User: How can an antibody grip a surface that mixes basic and acidic side chains with exposed backbone and hydrophobic patches? The target is a Pseudomonas helix-turn-helix transcriptional regulator.

Target: MLGLQQQTRADKMNQNLLKFETVAAKVQLSRKSIYDKIRNNQFPKPRKLGRASRWIESEINDWIQLLPTSASV

Starting Fv: VH: EVKLEESGGGLVQPGGSMKLSCATSGFSFDKRWMDWVRQSPEKGLEWVAEILNKEKKYATYYAESVKGRFTISRDDSKRRVYLQMNTLRAEDTGIYYCTGNARNINFIAYWGQGTLVTVSA VL: DVVMTQTPLSLPVSLGNQASISCRSSQSLVDSLGTNHLHWYLQKPGQSPKLLIYKAYIRASGVPDRFSGSGSGTDFTLKISRVEAEDLGVYFCSQDLSYPITFGSGTKLEIK

Folding the sequences together gives this model.
Amino acid sequence: MLGLQQQTRADKMNQNLLKFETVAAKVQLSRKSIYDKIRNNQFPKPRKLGRASRWIESEINDWIQLLPTSASV
Amino acid sequence: EVKLEESGGGLVQPGGSMKLSCATSGFSFDKRWMDWVRQSPEKGLEWVAEILNKEKKYATYYAESVKGRFTISRDDSKRRVYLQMNTLRAEDTGIYYCTGNARNINFIAYWGQGTLVTVSA
Amino acid sequence: DVVMTQTPLSLPVSLGNQASISCRSSQSLVDSLGTNHLHWYLQKPGQSPKLLIYKAYIRASGVPDRFSGSGSGTDFTLKISRVEAEDLGVYFCSQDLSYPITFGSGTKLEIK
């Protein structure tokens, strides 16, 4: 695998995994809201580690930084 | 509101030089990777250059077609990114967009309005 | 270089109908953690490109839910369930897993 993949821009990223509780704290949303957004393709999906769900921290950080400003009324 | 505003484009003769500037606001500029992308009818969208943030030591990357001729740079205190273009060729003609990436995953998330560069005798 | 191939290049569609745009890459765009580094942009007439969908499936904020992205690895699809006049323009896919960053040639969505 490693010898077939190009060394890339992705290799320059931090690759931390987050538990749900940390994700919820970072985005300040309920479990229901997060999973509703996942269902609606509006939030990064977790990876499965056995039965556990883990989120990639950089994906969560990007999602936060792509939130709109509240300019519209 | 994120804003990216390019300037410095215009008409230039082959072999000439030009420096593009991009003023930015509305995001944490110092944490972003920044890119230039150009667009022409012949080649469509073509990535030109990228400069990483301070954490990544401002590393730079270039498309092969511009390597050695173009230099990307940034000034974090002014929240600006630049593209110095030397030894310009007709095939460098196009609209040049300043683009900003999402933090950490580094995909292009924001585009400026573009500035036209025309390289013509 | 990773070649991005979009089909069709021109897509005439009646308002209210579904549109489907394909993007294929010459190399896998999935990283070691399963993230697909494939993004969709819309360039409306007279405008610069704007982010539509990132990491294959995540809709950017403000993008209507009639837009959906799917696929993994080398084959990706953008669907618009009910095309509206504001959806007209050129759709581009892009990969940024490896240098150089590359774009598809675009799909022009037109009303028939």

Expert: It has to pair charges and replace the hydrogen bonds that water supplies, while fitting the surface. All structures and outcomes here are computed, not measured. H: and L: mark the binder's heavy and light chains, unprefixed residues are the target's, and numbering is sequential along each chain. Each variant is made from, and compared with, the incumbent, the best design so far.

User: If the binder carries H:Asn104→Ile, L:Lys55→Gly and L:Ser98→Gly, does binding get stronger?

Expert: No, it is predicted to weaken. In CDR-H3, H:Ile104 rests against Ser58 and Asp62, which the asparagine only grazes, and L:Gly98 remains peripheral. However, CDR-L2 loses the salt bridge from L:Lys55 to Asp62, which may outweigh the gain.

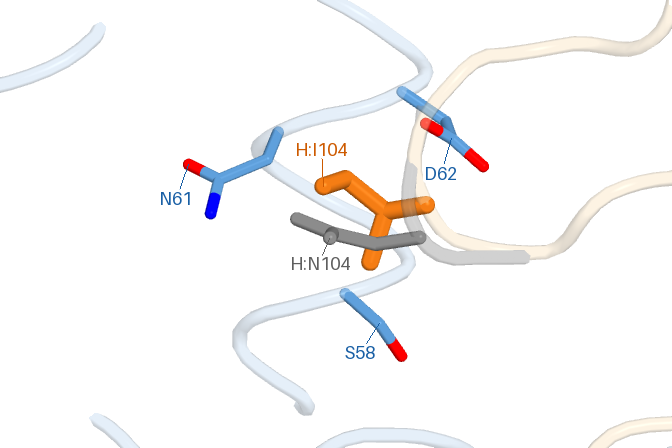
H:Asn104→Ile beside Ser58, Asn61 and Asp62, with the old side chain gray, the new orange and the target blue. Only one of the repeated predictions is pictured each time, with dashes for its possible hydrogen bonds; only those that persist from model to model count as bonds in the text.

User: Does the L:Tyr57→Thr variant hold on as well?

Expert: No, its predicted hold is far poorer, with no reliable pose. This CDR-L2 tyrosine lies against Asn41 and Lys45 and hydrogen-bonds to the Lys45 backbone. Threonine probably lacks the reach for either job.

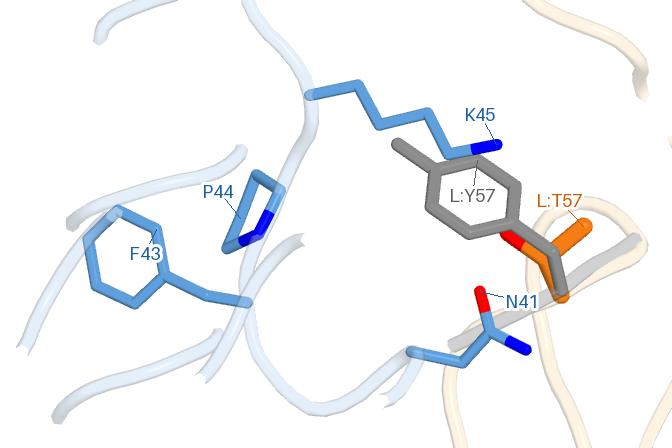
L:Tyr57→Thr beside Asn41, Phe43, Pro44 and Lys45.

User: Do H:Leu52→Val, H:Arg103→Lys and L:Tyr57→Ser undermine the incumbent?

Expert: Yes, predicted binding falls and the pose is uncertain. Originally H:Leu52 in CDR-H2 skims Lys12, and H:Arg103 leans on Gln65. Losing the tyrosine ring again is a plausible cause, though not isolated here.

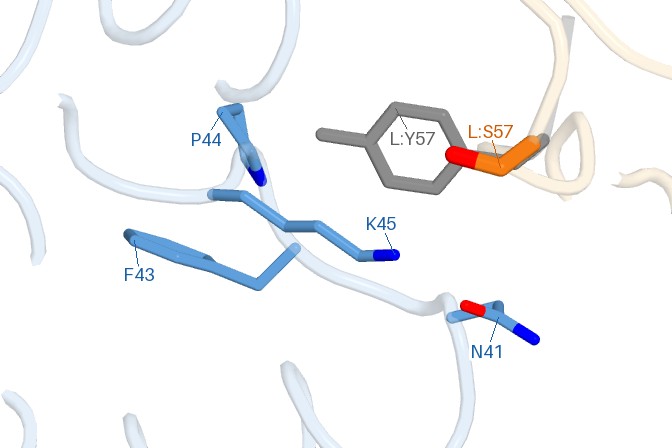
L:Tyr57→Ser beside Asn41, Phe43, Pro44 and Lys45.

User: Would H:Ser28→Ala, H:Ile105→Ala and H:Tyr110→Phe strengthen binding?

Expert: No, predicted binding stays about the same, so the incumbent remains. H:28 in CDR-H1 makes no lasting contact either way. In CDR-H3, H:Ala105 still touches Asp62 and H:Phe110 still touches Leu66, but their respective hydrogen bonds to Asp62 and Gln65 disappear, apparently at little cost.

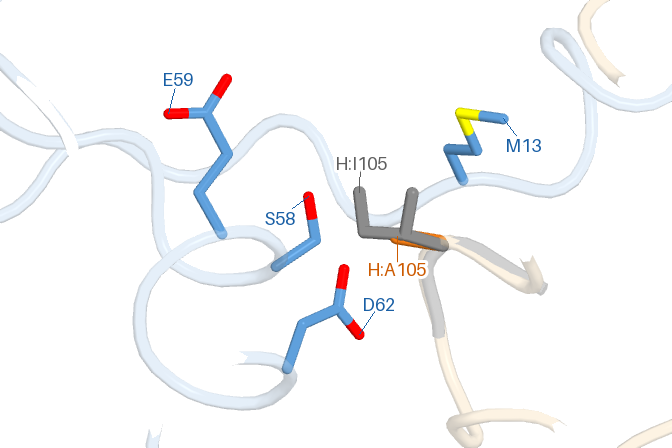
H:Ile105→Ala beside Met13, Ser58, Glu59 and Asp62.

User: With H:Asn101→His, H:Asn106→Asp and L:Ile58→Ser, does the grip last?

Expert: No, it is predicted to be much weaker, without a dependable pose. In the incumbent, H:Asn101 brushes Arg9, H:Asn106 contacts Arg9 and Met13, and L:Ile58 covers Gln42, Phe43 and Pro44. Lost hydrophobic cover or new negative charge near Asp62 could be responsible.

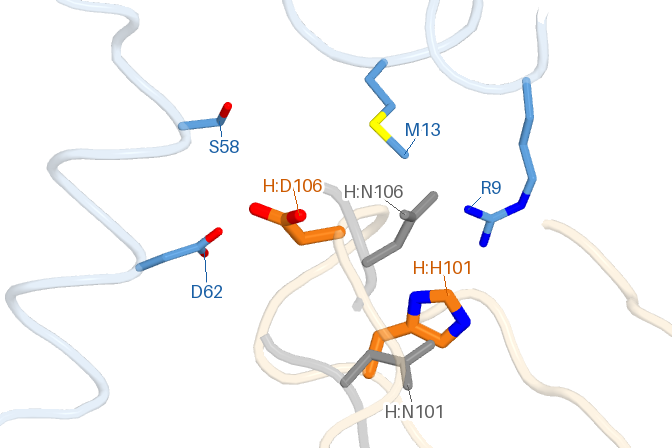
H:Asn106→Asp and H:Asn101→His beside Arg9, Met13, Ser58 and Asp62.

User: Do H:Ile105→Glu and L:Asp31→Asn set the binder back?

Expert: Yes, the prediction is worse and the placement unresolved. L:Asp31 in CDR-L1 hardly reaches Ala10, whereas H:Ile105 sits against Asp62, which would probably repel a glutamate.

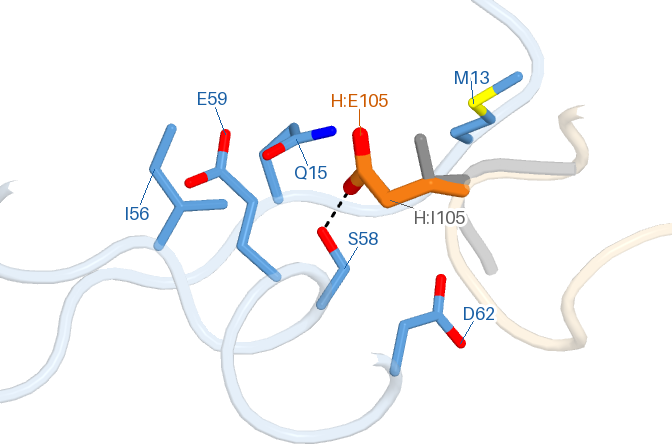
H:Ile105→Glu beside Met13, Ser58, Glu59 and Asp62.

User: Is binding tighter with H:Arg32→Ala, H:Leu52→Phe and L:Ile101→Met?

Expert: No, computed binding is about level, and the incumbent stays. CDR-H1 loses the hydrogen bond from H:Arg32 to Gln65, while the larger H:Phe52 settles against Lys12, so loss and gain may cancel. In CDR-L3, L:Met101 touches Arg9 as isoleucine does.

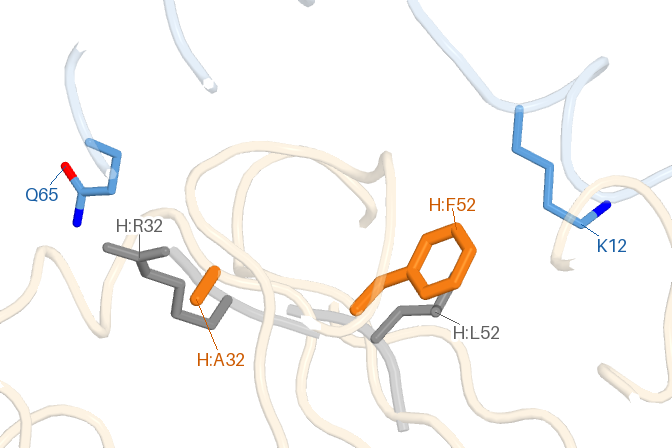
H:Leu52→Phe and H:Arg32→Ala beside Lys12 and Gln65.

User: Does a variant with H:Asn106→Glu, L:Leu33→Val and L:Tyr54→Val hold on as well?

Expert: No, less well in the prediction. H:Glu106 keeps the backbone bond to Arg9 but brings like charge close to Asp62. L:Val33 still meets Gln15 and Ile56 but loses its backbone bond to Arg47, while the framework's L:Val54 still reaches Leu66. The repulsion and the lost bond may both contribute.

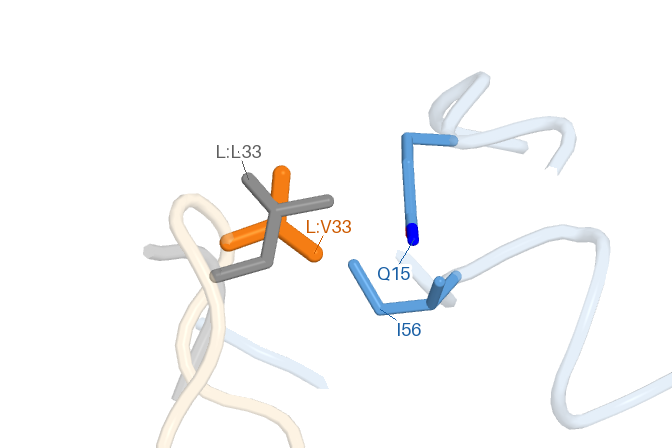
L:Leu33→Val beside Gln15 and Ile56.

User: Does L:Arg59→His undermine the interface?

Expert: No, it is predicted to keep pace, without displacing the incumbent. This CDR-L2 position loses its hydrogen bonds to Asn40 but retains backbone pairing with Asn41, suggesting that the Asn40 bonds are dispensable.

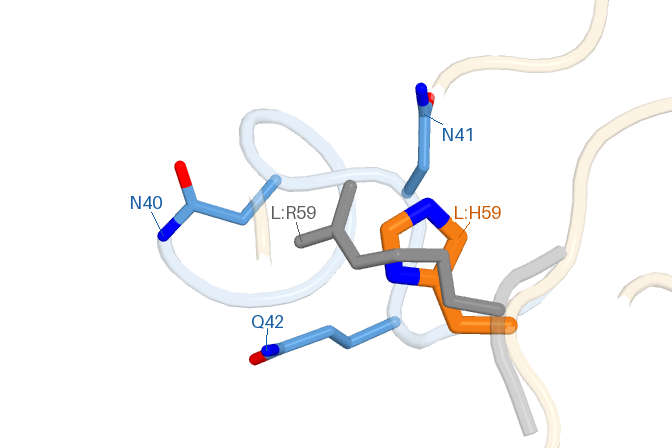
L:Arg59→His beside Asn40, Asn41 and Gln42.

User: Would L:Gly34→Trp, L:Thr35→Tyr and L:Ile58→Ala improve binding?

Expert: No, modelled binding weakens, and no trustworthy pose emerges. In CDR-L1, L:Gly34 sits just beside Arg47, and L:Thr35 hydrogen-bonds to Arg47 and Glu59. Two large rings may crowd this polar spot, while alanine offers Phe43 and Pro44 less cover.

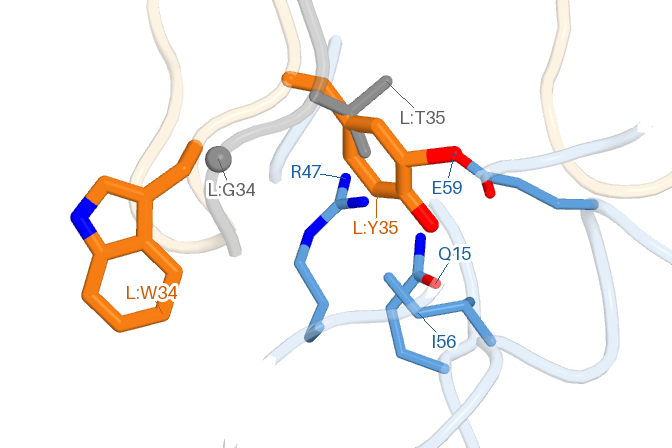
L:Thr35→Tyr and L:Gly34→Trp beside Gln15, Arg47, Ile56 and Glu59.

User: With H:Arg103→Gln, H:Asn104→Tyr and L:Thr35→Ser, does it hold on as well?

Expert: Yes, and better by prediction, making this the incumbent. H:Tyr104 spreads across Ser58, Asn61, Asp62 and Gln65, where asparagine makes only glancing contact. It and H:Gln103 both gain backbone bonds to Asp62. L:Ser35 preserves threonine's bonds, and L:Lys55 switches from Asp62 to Glu59. The ring's broad contact may help, but credit cannot be divided.

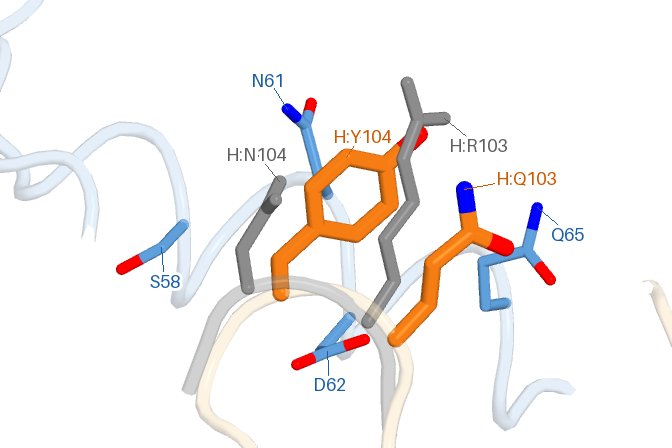
H:Asn104→Tyr and H:Arg103→Gln beside Ser58, Asn61, Asp62 and Gln65.

User: Does H:Ile105→Ser undercut the incumbent?

Expert: No, it builds on it, improving predicted binding, and is carried forward. Isoleucine presses a hydrocarbon against polar Ser58, Glu59 and Asp62. Serine keeps the backbone bond to Asp62 and adds hydrogen bonds to Ser58 and Asp62. A small, neutral hydrogen-bond donor seems to suit this acidic patch.

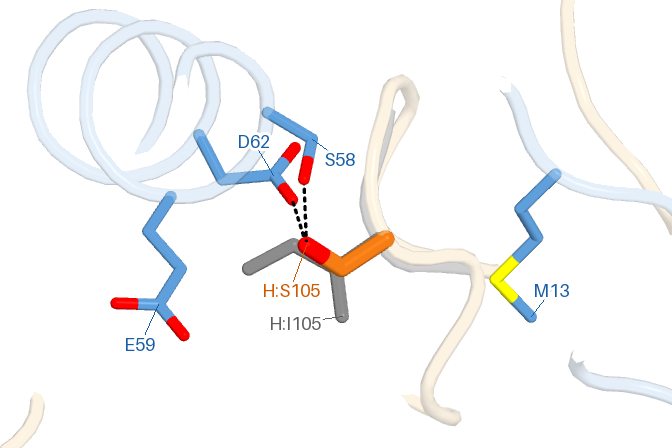
H:Ile105→Ser beside Met13, Ser58, Glu59 and Asp62.

User: If it carries H:Gln103→Lys and H:Tyr104→Leu, does binding strengthen?

Expert: No, it is predicted to drop sharply. Both backbone bonds to Asp62 survive, but lysine loses the hydrogen bond and packing that glutamine now makes with Gln65, and leucine no longer lies against Asp62. The side chains therefore seem to matter too.

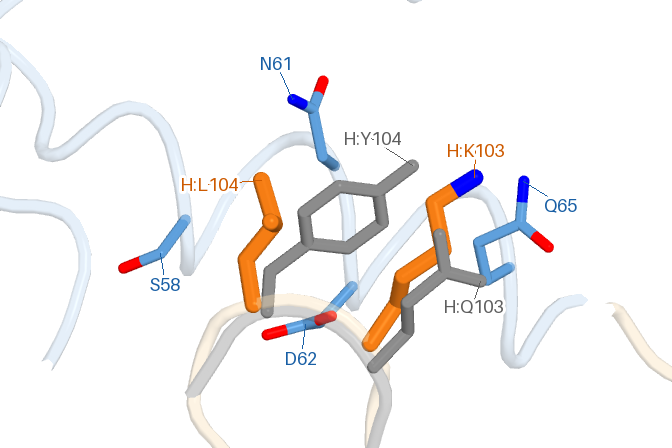
H:Tyr104→Leu and H:Gln103→Lys beside Ser58, Asn61, Asp62 and Gln65.

User: Is the hold as good with L:Tyr54→Met and L:Arg59→Ile?

Expert: No, the computed hold is weaker. L:Met54 still meets Leu66. L:Ile59 keeps the Asn41 pairing but gives up Asn40, and H:Ser105 loses its Ser58 bond. Since histidine at L:59 loses the Asn40 bonds harmlessly, the contacts do not clearly explain this.

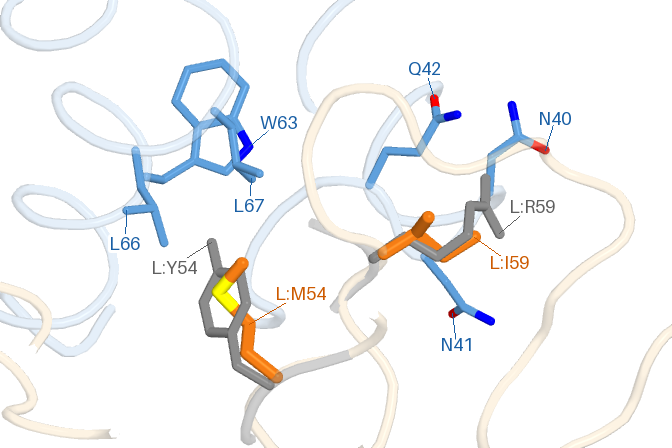
L:Arg59→Ile and L:Tyr54→Met beside Asn40, Asn41 and Leu66.

User: Do H:Lys56→Gln, L:Ser32→Arg and L:Ile58→Leu erode the incumbent's fit?

Expert: No, predicted binding improves, and this becomes the incumbent. In CDR-L1, L:Arg32 forms a salt bridge with Asp11, where serine has no stable partner. L:Leu58 covers Phe43 as well as Pro44, and H:Gln56 in CDR-H2 keeps lysine's bond to the Lys12 backbone. Together these apparently outweigh lost contacts with Ser58 and Asn40.

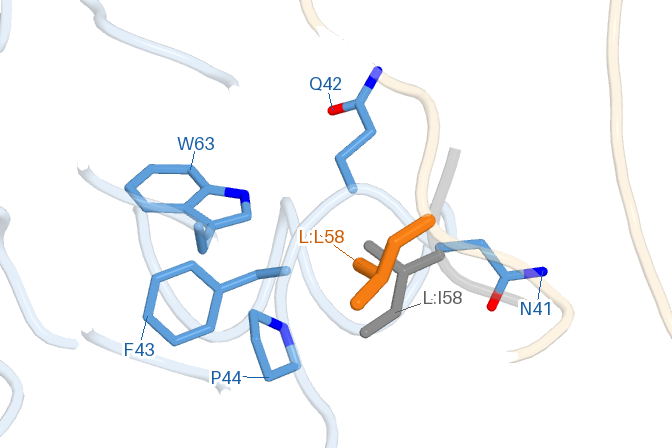
L:Ile58→Leu beside Gln42, Phe43 and Pro44.

User: Would H:Ala109→Val and L:Ala60→Leu make binding stronger?

Expert: Yes, it is predicted to strengthen, and both are kept. The alanines, in CDR-H3 and CDR-L2, scarcely reach Leu66. Both larger side chains nestle against it, probably shielding more hydrophobic surface from water. The H:Ser105 bond to Ser58 also returns.

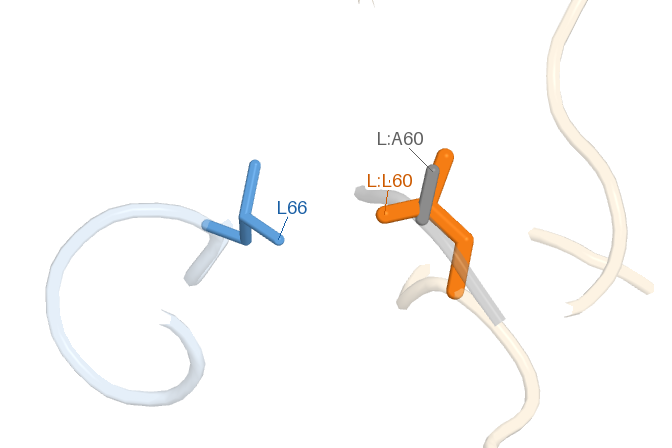
L:Ala60→Leu beside Leu66.

User: Does a variant with L:Leu33→Gly, L:Ser35→Phe and L:Leu58→Phe hold on as well?

Expert: No, its predicted hold is far weaker. Glycine abandons Gln15 and Ile56, and L:Phe35 touches Arg47 and Glu59 but cannot replace serine's hydrogen bonds. L:Phe58 keeps leucine's partners, so the CDR-L1 losses look the likelier cause.

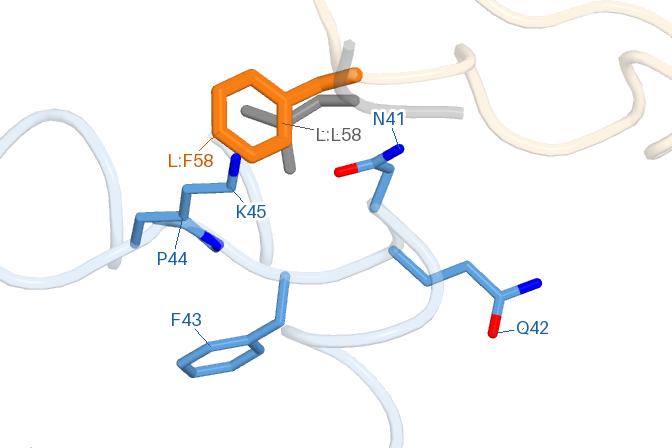
L:Leu58→Phe beside Phe43, Pro44 and Lys45.

User: Which design is best overall?

Expert: The incumbent combines H:Lys56→Gln, H:Arg103→Gln, H:Asn104→Tyr, H:Ile105→Ser, H:Ala109→Val, L:Ser32→Arg, L:Thr35→Ser, L:Ile58→Leu and L:Ala60→Leu. It is predicted to bind far better than the start, with a confidently modelled interface.

Final Fv: VH: EVKLEESGGGLVQPGGSMKLSCATSGFSFDKRWMDWVRQSPEKGLEWVAEILNKEQKYATYYAESVKGRFTISRDDSKRRVYLQMNTLRAEDTGIYYCTGNAQYSNFIVYWGQGTLVTVSA VL: DVVMTQTPLSLPVSLGNQASISCRSSQSLVDRLGSNHLHWYLQKPGQSPKLLIYKAYLRLSGVPDRFSGSGSGTDFTLKISRVEAEDLGVYFCSQDLSYPITFGSGTKLEIK

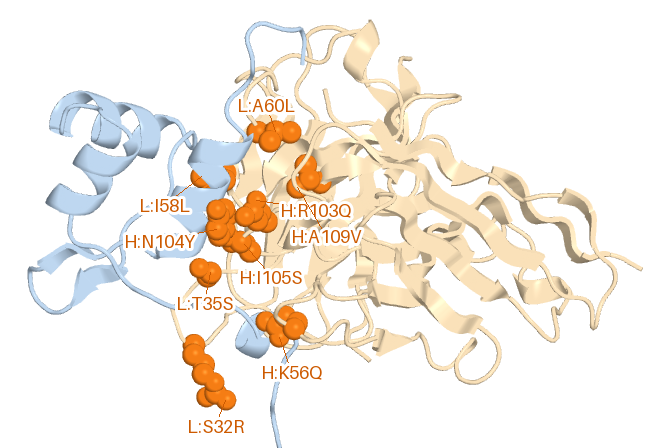
The final complex, with the target pale blue, the binder pale orange and side chains that differ from the start as orange spheres.

User: What does this target want from a binder?

Expert: The predictions favor neutral polar residues along the helix bearing Asp62: glutamine at H:103, tyrosine at H:104 and serine at H:105. They favor tyrosine at L:57 against Lys45, a small hydroxyl at L:35 for Arg47 and Glu59, and aliphatic side chains at L:33 for Ile56, L:58 for Phe43 and Pro44, and H:109 and L:60 for Leu66. Charges pair up, with L:Arg32 facing Asp11 and L:Lys55 facing Glu59, while H:Glu50 and L:Asp96, never varied, face Arg9.

The clearest thing to avoid is shortening L:Tyr57. Acids at H:105 or H:106, rings at L:35 and small residues at L:33 or L:58 also look unfavorable, though each appears only alongside other substitutions.